The starting design is a nanobody, a single antibody domain, set against a mostly helical face of the flagellar export chaperone FliS from Chromobacterium. Both chains are numbered sequentially, without an antibody numbering scheme.

Target sequence: MEYAAVDNYTRAHVDMRLVGASPVELVLLLTDGLLEELCRVKSHILHQRLAEKEKSVDKCLRILHGLSASLDLERQDSLAHEMDKLYMHCAWKLNDASARLVVEPLDEVIKLTSDIREGWQNAFDENR

Starting nanobody: EVQLQESGGGLVQAGGSLRLSCAASGRTFRTYLMGWFRQAPGKEREFVAEIAWLSGSTYYADSVKGRFTISRDNAKNTVYLQMNSLKPEDTAVYYCAADDYLEPRFAYWGQGTQVTVSS

Predicted complex (target, then binder):
């Protein structure tokens, strides 16, 4: 297995600080892991696997926290602050979908996260 | 467009084993989950197993836990279902499925492969 999404984001976050790996590459890896786990939450809700749903939601929230923590909010850049707001919105919607056991708010989170991923992918392509 | 092709079905005696394969072509960045479903004559299609493509984590229907194993080979874009200790109630058409996360459910389906377990 490639690194578990949660373990991978933790190790990569530390490695980025120590070895100088591209921050965008790390964010893309974490965002793909988030998308995969969001899809797993949807599957769990649809198939009424409540205990597994809670575990997957926890993983999603931990990835979102890591993505938010990676932002350079000290620069006062409007982009970093807007991204942080988007991650917090995703967390709120995910919790709403989980509490209500409905997939509609979750589909919205997946769409927003995919748009964020595309934005990071474009930034990565431009910096190569 | 993702295209899925199942293989490996057939006739087997109760207690036997069978391995299904599902080759995926055209898989996109939007496919994170793949799985197996089955449909017996006159019954609703039911979930069997799913696997997360990146992490490899799996989940199984209670009726097959401990008997079936789903796995994948990322290099070959292929998902497998190893079916052991087969029972007559496992008789069904087995379908491979893949998600597209921009769609509400599994968006892509194979044509199915028949598994028949004789008593």
């Amino acid at each position: 297995m490639e690194y578990a999404a949660v373990d991978n984001y933790t190790r990569a976050h530390v490695d980025m600080r120590l070895v100088g790996a591209s921050p965008v590459e790390l964010v893309l890896l974490l965002t793909d892991g988030l998308l995969e786990e969001l899809c797993r939450v949807k599957s769990h809700i649809l198939h009424q696997r409540l205990a597994e749903k809670e575990k997957s939601v926890d993983k999603c929230l931990r990835i979102l926290h890591g993505l938010s923590a990676s932002l350079d909010l000290e620069r006062q850049d409007s982009l970093a602050h807007e991204m942080d707001k988007l991650y917090m919105h995703c967390a709120w919607k995910l919790n709403d979908a989980s509490a209500r056991l409905v997939v509609e708010p979750l589909d919205e989170v997946i769409k927003l996260t995919s748009d964020i991923r595309e934005g990071w992918q474009n930034a990565f392509d431009e910096n190569r | 467009e993702v295209q899925l092709q199942e293989s490996g079905g057939g006739l087997v005696q109760a207690g036997g084993s069978l391995r299904l394969s599902c080759a995926a072509s055209g898989r996109t960045f939007r496919t994170y989950l793949m799985g197996w479903f089955r449909q017996a004559p006159g019954k609703e299609r039911e979930f069997v197993a799913e696997i997360a493509w990146l992490s490899g984590s799996t989940y199984y229907a209670d009726s097959v836990k401990g008997r079936f194993t789903i796995s994948r080979d990322n290099a070959k874009n292929t998902v497998y279902l190893q079916m052991n200790s087969l029972k007559p109630e496992d008789t069904a058409v087995y379908y491979c499925a893949a998600d597209d996360y921009l769609e509400p459910r599994f968006a892509y389906w194979g044509q199915g492969t028949q598994v028949t377990v004789s008593s």

The nanobody's CDR1 loop lies over target D32 to R40. CDR2 hydrogen-bonds to target E36 and R40, and its E50 forms salt bridges with target R40 and R49. In CDR3, Y101 rests on target C39, I110 and S114, while the backbone of E103 and P104 bonds to target K42.

All structures and binding effects here are computed predictions, not experimental measurements. Each candidate edits the template, meaning the best design so far, and is compared with it.

The first candidate makes the edit L33→F in CDR1, where the leucine packs against target C39 and R40. Predicted binding comes out far weaker than for the template, and no reliable pose emerges. A rigid aromatic ring probably does not fit the space that leucine fills.

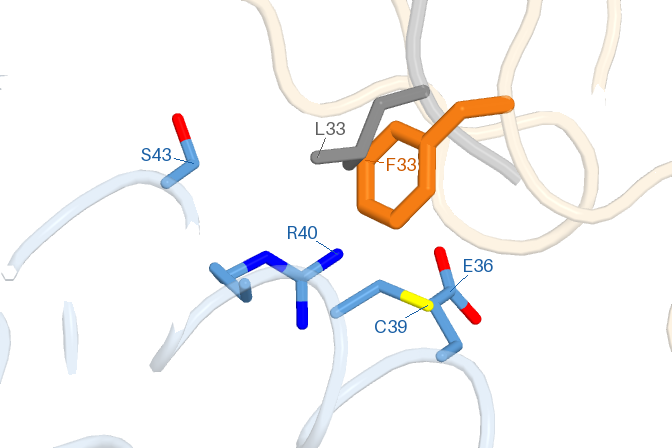
L33→F beside target C39, R40 and S43, with the old side chain gray, the new one orange and target residues blue. Each close-up shows one of several predicted models, with close polar atoms joined by dashes; a bond that most other predictions lack is treated as absent in the text.

The next candidate pairs S55→N with P104→Y. The serine hydrogen-bonds to target E36, and the proline's backbone to target K42. Binding is expected to be roughly maintained, so the template stays. N55 keeps the E36 bonds and also reaches target E37, while Y104 packs against K42 but loses the backbone bond. The edits may each be neutral or may offset one another.

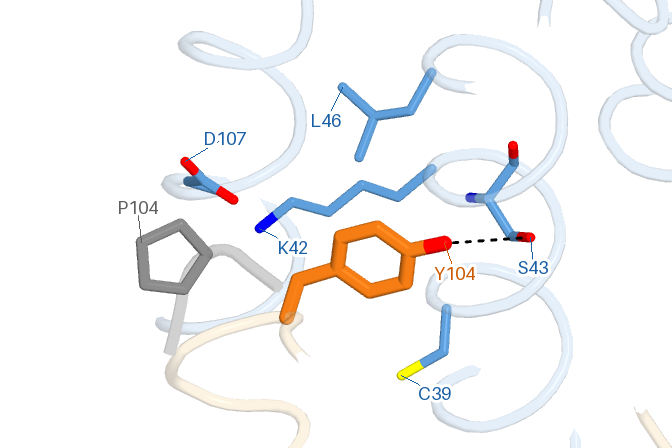
P104→Y with target C39, K42, S43, L46 and D107.

L33→R puts a long, positive side chain where leucine meets target C39 and R40. With it in place, modelled binding falls steeply, and the nanobody has no dependable placement. Burying a charge, especially beside the positive R40, is probably costly.

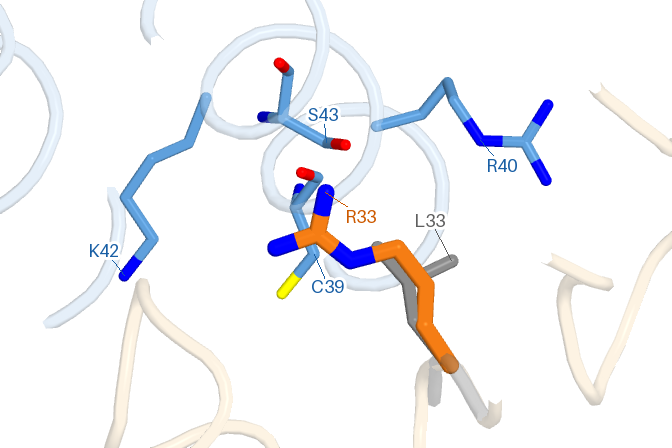
L33→R, overlaid on the earlier design's pose, with target C39, R40, K42 and S43.

P104→D replaces the proline whose backbone bonds to target K42. Predicted binding comes out much weaker, and the pose is uncertain. Losing proline's rigidity seems an incomplete explanation, since tyrosine was tolerated here alongside S55→N. Repulsion from nearby target D107 may matter more.

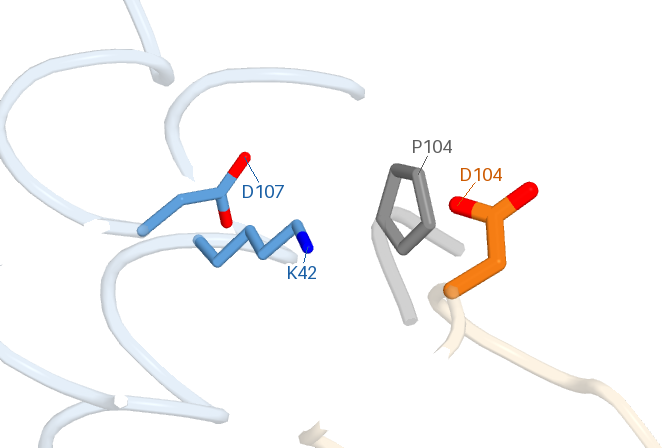
P104→D with target K42 and D107.

Y32→H and L54→Y come together. The tyrosine hydrogen-bonds to target D32 and lies against D32, L35 and E36. The leucine touches D32 and E36 and bonds to E36 through its backbone. Binding is predicted to be severely reduced, with no credible pose. Both edits disturb the same patch, and their effects cannot be separated.

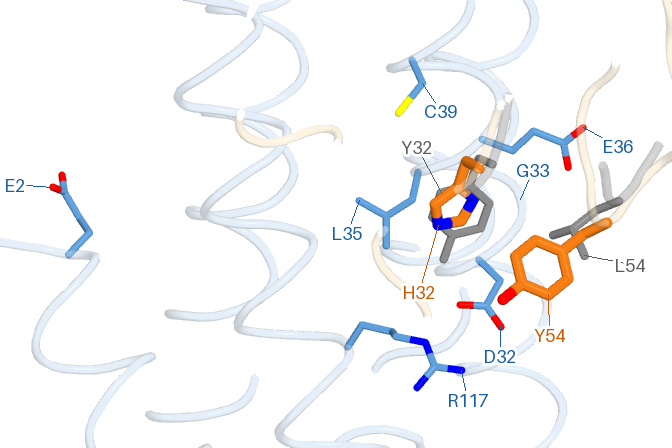
Y32→H and L54→Y with target residues including D32, L35 and E36.

R105→F changes a CDR3 arginine that only grazes target K42 and L46. With it in place, predicted binding rises, and this candidate becomes the template. F105 packs against target S43, L46 and H47. The likely benefit is a nonpolar ring covering L46 in place of a positive charge near K42. Elsewhere, the nanobody's A52 and S57 settle against target R40, while E50 loses its salt bridge to that residue.

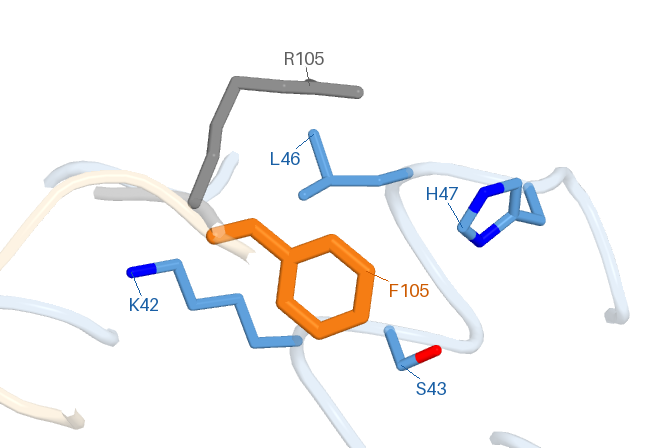
R105→F with target K42, S43, L46 and H47.

L54→N makes a polar residue of the leucine lying on target D32 and E36. Computed binding comes out weaker than for the template. N54 retains the backbone bond and packing at E36 but lets go of D32, suggesting that leucine's nonpolar bulk is useful even against an acidic patch. The salt bridge from E50 to target R40 returns without making up the loss.

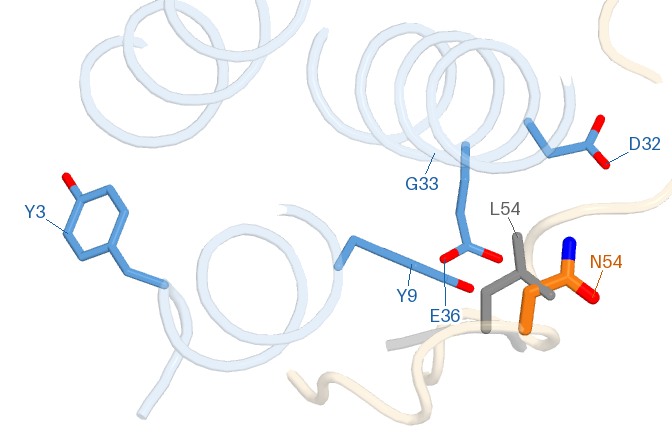
L54→N with target residues including D32, G33 and E36.

F105→G removes the ring that covers target S43, L46 and H47. Binding is expected to be reduced, and the edit is dropped. Glycine hardly reaches target K42 and L46, which suggests that the ring's own packing matters, beyond simply removing arginine's charge.

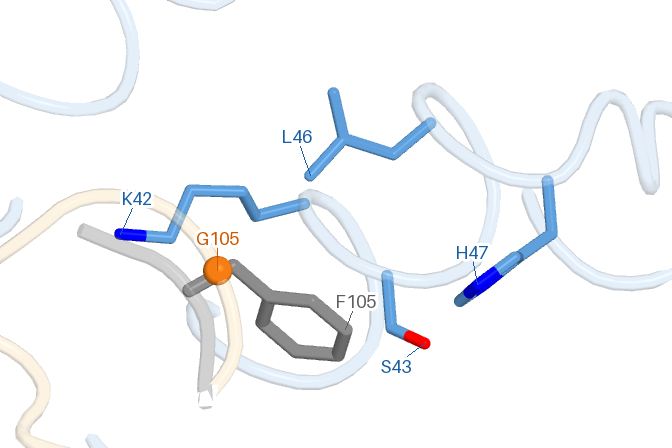
F105→G with target K42, S43, L46 and H47.

F105→P exchanges the same ring, on target S43, L46 and H47, for proline. Modelled binding falls sharply. The pose shifts, and P105 touches target K42 and L46 but misses S43 and H47. Since proline fares worse than glycine, its constrained backbone probably adds a penalty to the lost packing.

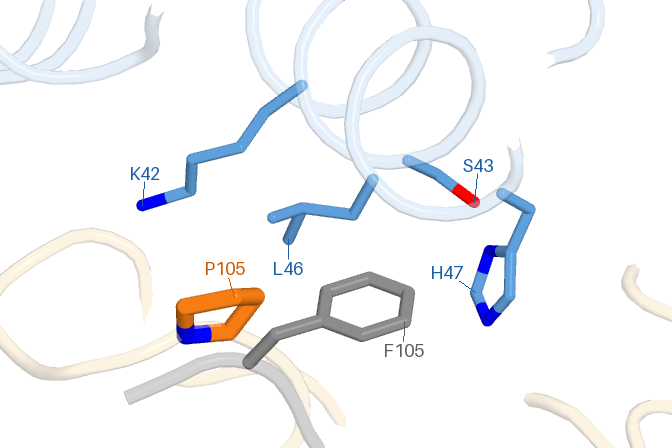
F105→P with target K42, S43, L46 and H47.

S55→N now appears alone, replacing the serine that hydrogen-bonds to target E36. Predicted binding comes out about equal to the template's, and serine stays. Asparagine makes the same kinds of bond to E36, so either small polar side chain seems to serve.

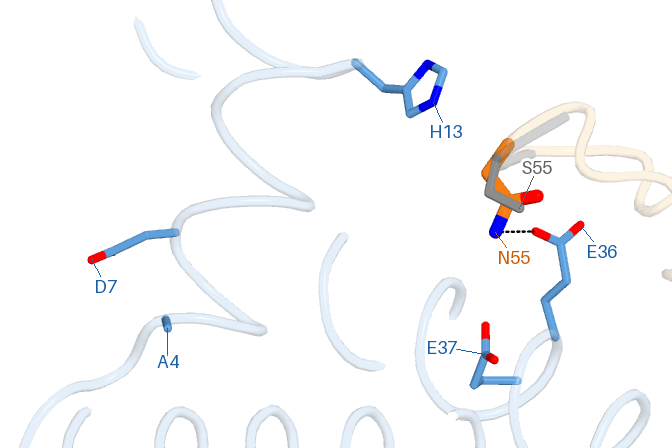
S55→N with target residues including E36 and E37.

Y101→L replaces the tyrosine resting on target C39, I110 and S114. Binding is expected to be maintained, leaving the template unchanged. L101 keeps C39 and I110 and trades S114 for target L35. This largely hydrophobic patch apparently accepts either an aromatic or an aliphatic partner.

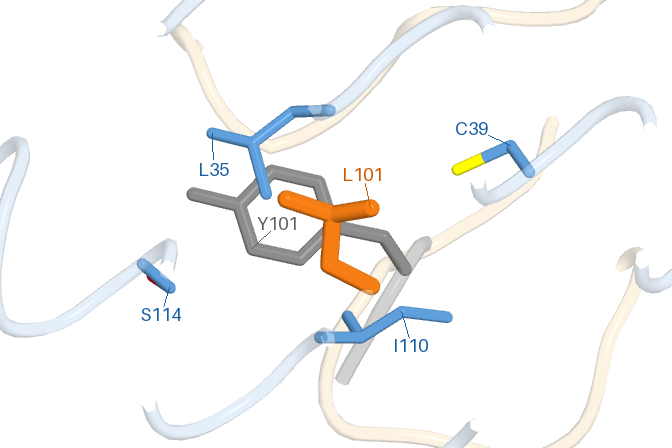
Y101→L with target L35, C39, I110 and S114.

W53→M alters a CDR2 residue whose contact with target E36 is a backbone hydrogen bond. With it in place, predicted binding rises, and the edit joins F105 in the template. M53 keeps that bond, while the nanobody's Y101 loses its packing on target C39. The contacts do not explain the gain, though a slimmer, more flexible side chain may let the loop settle more easily.

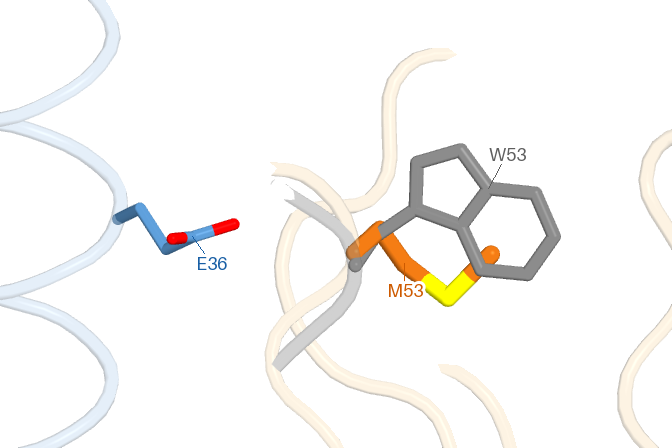
W53→M with target E36.

Y32→S shrinks the tyrosine that bonds to target D32 and now packs against D32, L35, E36 and C39. Computed binding comes out about the same, and tyrosine is retained. S32 touches only E36 and C39, and Y101 loses its hold on target S114. The nanobody's E50 regains its salt bridge to target R40, which may compensate, but the large ring appears dispensable.

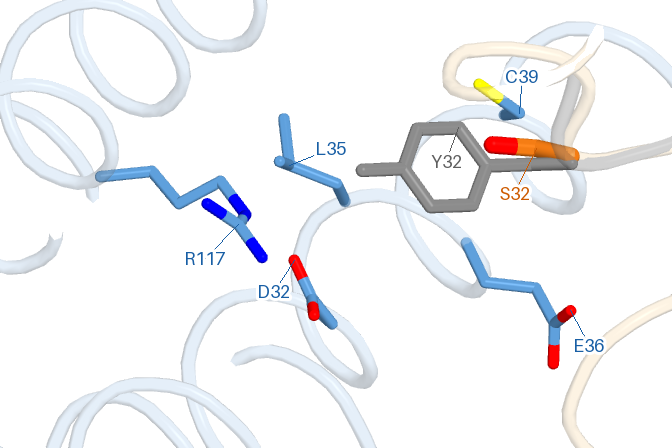
Y32→S with target D32, L35, E36, C39 and R117.

L33→E offers a negative charge where leucine packs on target C39 and R40. Binding is predicted to be greatly reduced, and no trustworthy pose results. Pairing with R40 might look attractive, but both charges and an aromatic ring have now fared badly here. The site probably needs a nonpolar side chain of about leucine's size.

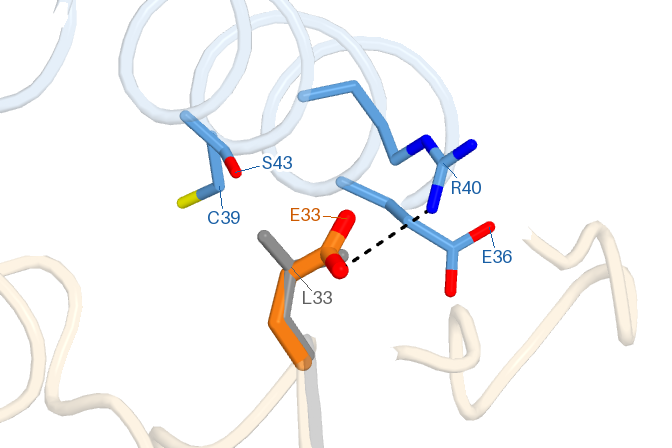
L33→E with target E36, C39, R40 and S43.

F105→P is tried on the template carrying M53, in which the phenylalanine rests on target L46. Modelled binding falls a long way. Proline again touches target K42 and L46, and Y101 loses its hydrogen bond to target S114. Touching L46 is evidently not enough, and proline may distort CDR3.

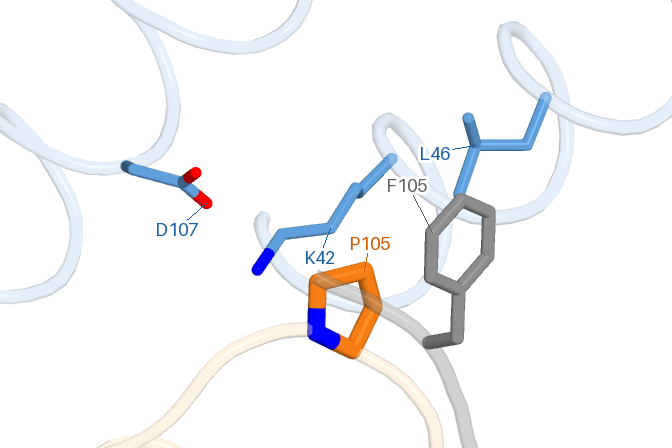
F105→P with target K42, L46 and D107.

Y32→W enlarges the ring that bonds to target D32 and lies along D32, L35, E36 and C39. Predicted binding comes out far weaker than for the template. W32 touches the same residues, but the hydrogen bond disappears and the pose shifts. Serine also lacked that bond and was tolerated, so excess bulk is the likelier cause.

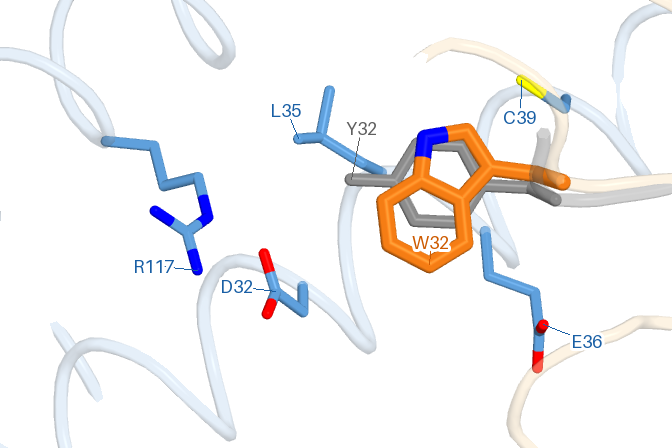
Y32→W with target D32, L35, E36, C39 and R117.

A52→G and D100→L are applied together. The alanine packs against target E36 and R40, while the aspartate has no lasting contact with the target. Binding is predicted to be enhanced, and both edits enter the template. G52 only brushes E36 and R40, and L100 only brushes target C39. Around them, the nanobody's S55 gains a hydrogen bond to target R40, Y59 packs on R40, and F47 moves from target R49 to H47. Some CDR1 packing on C39 and R40 is lost. The benefit may come from this resettling, and neither edit can be credited alone.

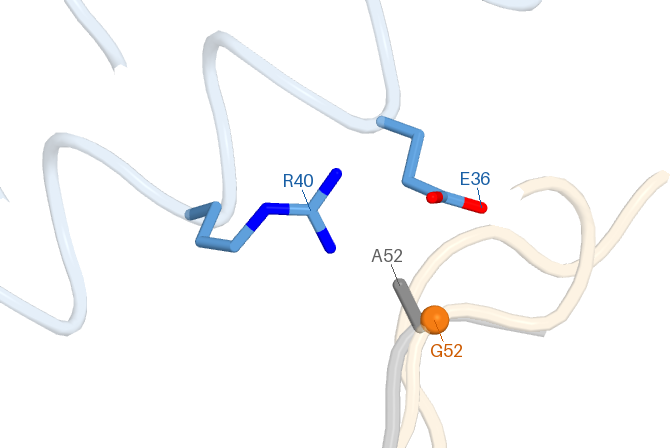
A52→G with target E36 and R40.

That candidate is the best design overall. It carries A52→G, W53→M, D100→L and R105→F, has a confidently modelled interface, and is predicted to bind far better than the starting nanobody.

Final nanobody: EVQLQESGGGLVQAGGSLRLSCAASGRTFRTYLMGWFRQAPGKEREFVAEIGMLSGSTYYADSVKGRFTISRDNAKNTVYLQMNSLKPEDTAVYYCAADLYLEPFFAYWGQGTQVTVSS

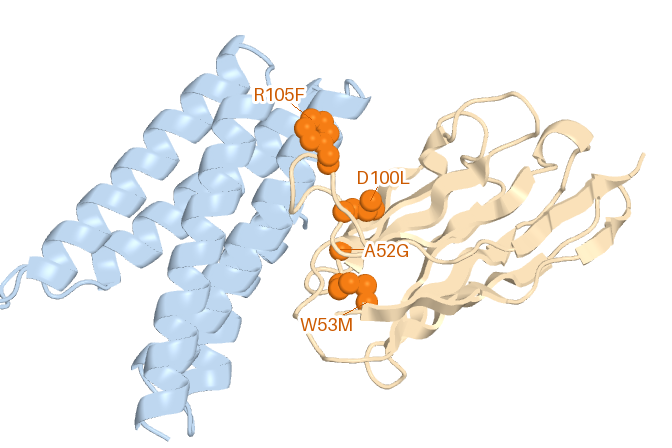
The whole final complex, with the target pale blue, the nanobody pale orange and side chains that differ from the start as orange spheres.

The predictions favor a binder that combines nonpolar packing with hydrogen bonds along the target's helical face. Target C39 is best met by leucine at nanobody position 33. Target D32 and E36 suit leucine at 54, backbone hydrogen bonds from 53 to 55, and serine or asparagine at 55. Position 32 accepts tyrosine or serine, and methionine is preferred to tryptophan at 53. Glycine at 52 and leucine at 100 are supported only as a pair.

Toward target L46, phenylalanine is the best residue tried at nanobody position 105, although it is not among the steady contacts of the final model. There, Y101 lies against target C39, K42, S43 and L46. Leucine also served at 101 in an earlier arrangement. The final interface further uses a backbone bond from E103 to target K42 and salt bridges from the nanobody's R30 and E50 to target D32 and R49. The bridge from E50 to target R40 comes and goes without tracking improvement.

The predictions argue against charge or an aromatic ring at nanobody position 33, tryptophan at 32, asparagine at 54, aspartate at 104, and glycine or especially proline at 105. Although this face of FliS is rich in charged residues, the modelled binding favors well-fitted nonpolar side chains over the added charges tried here.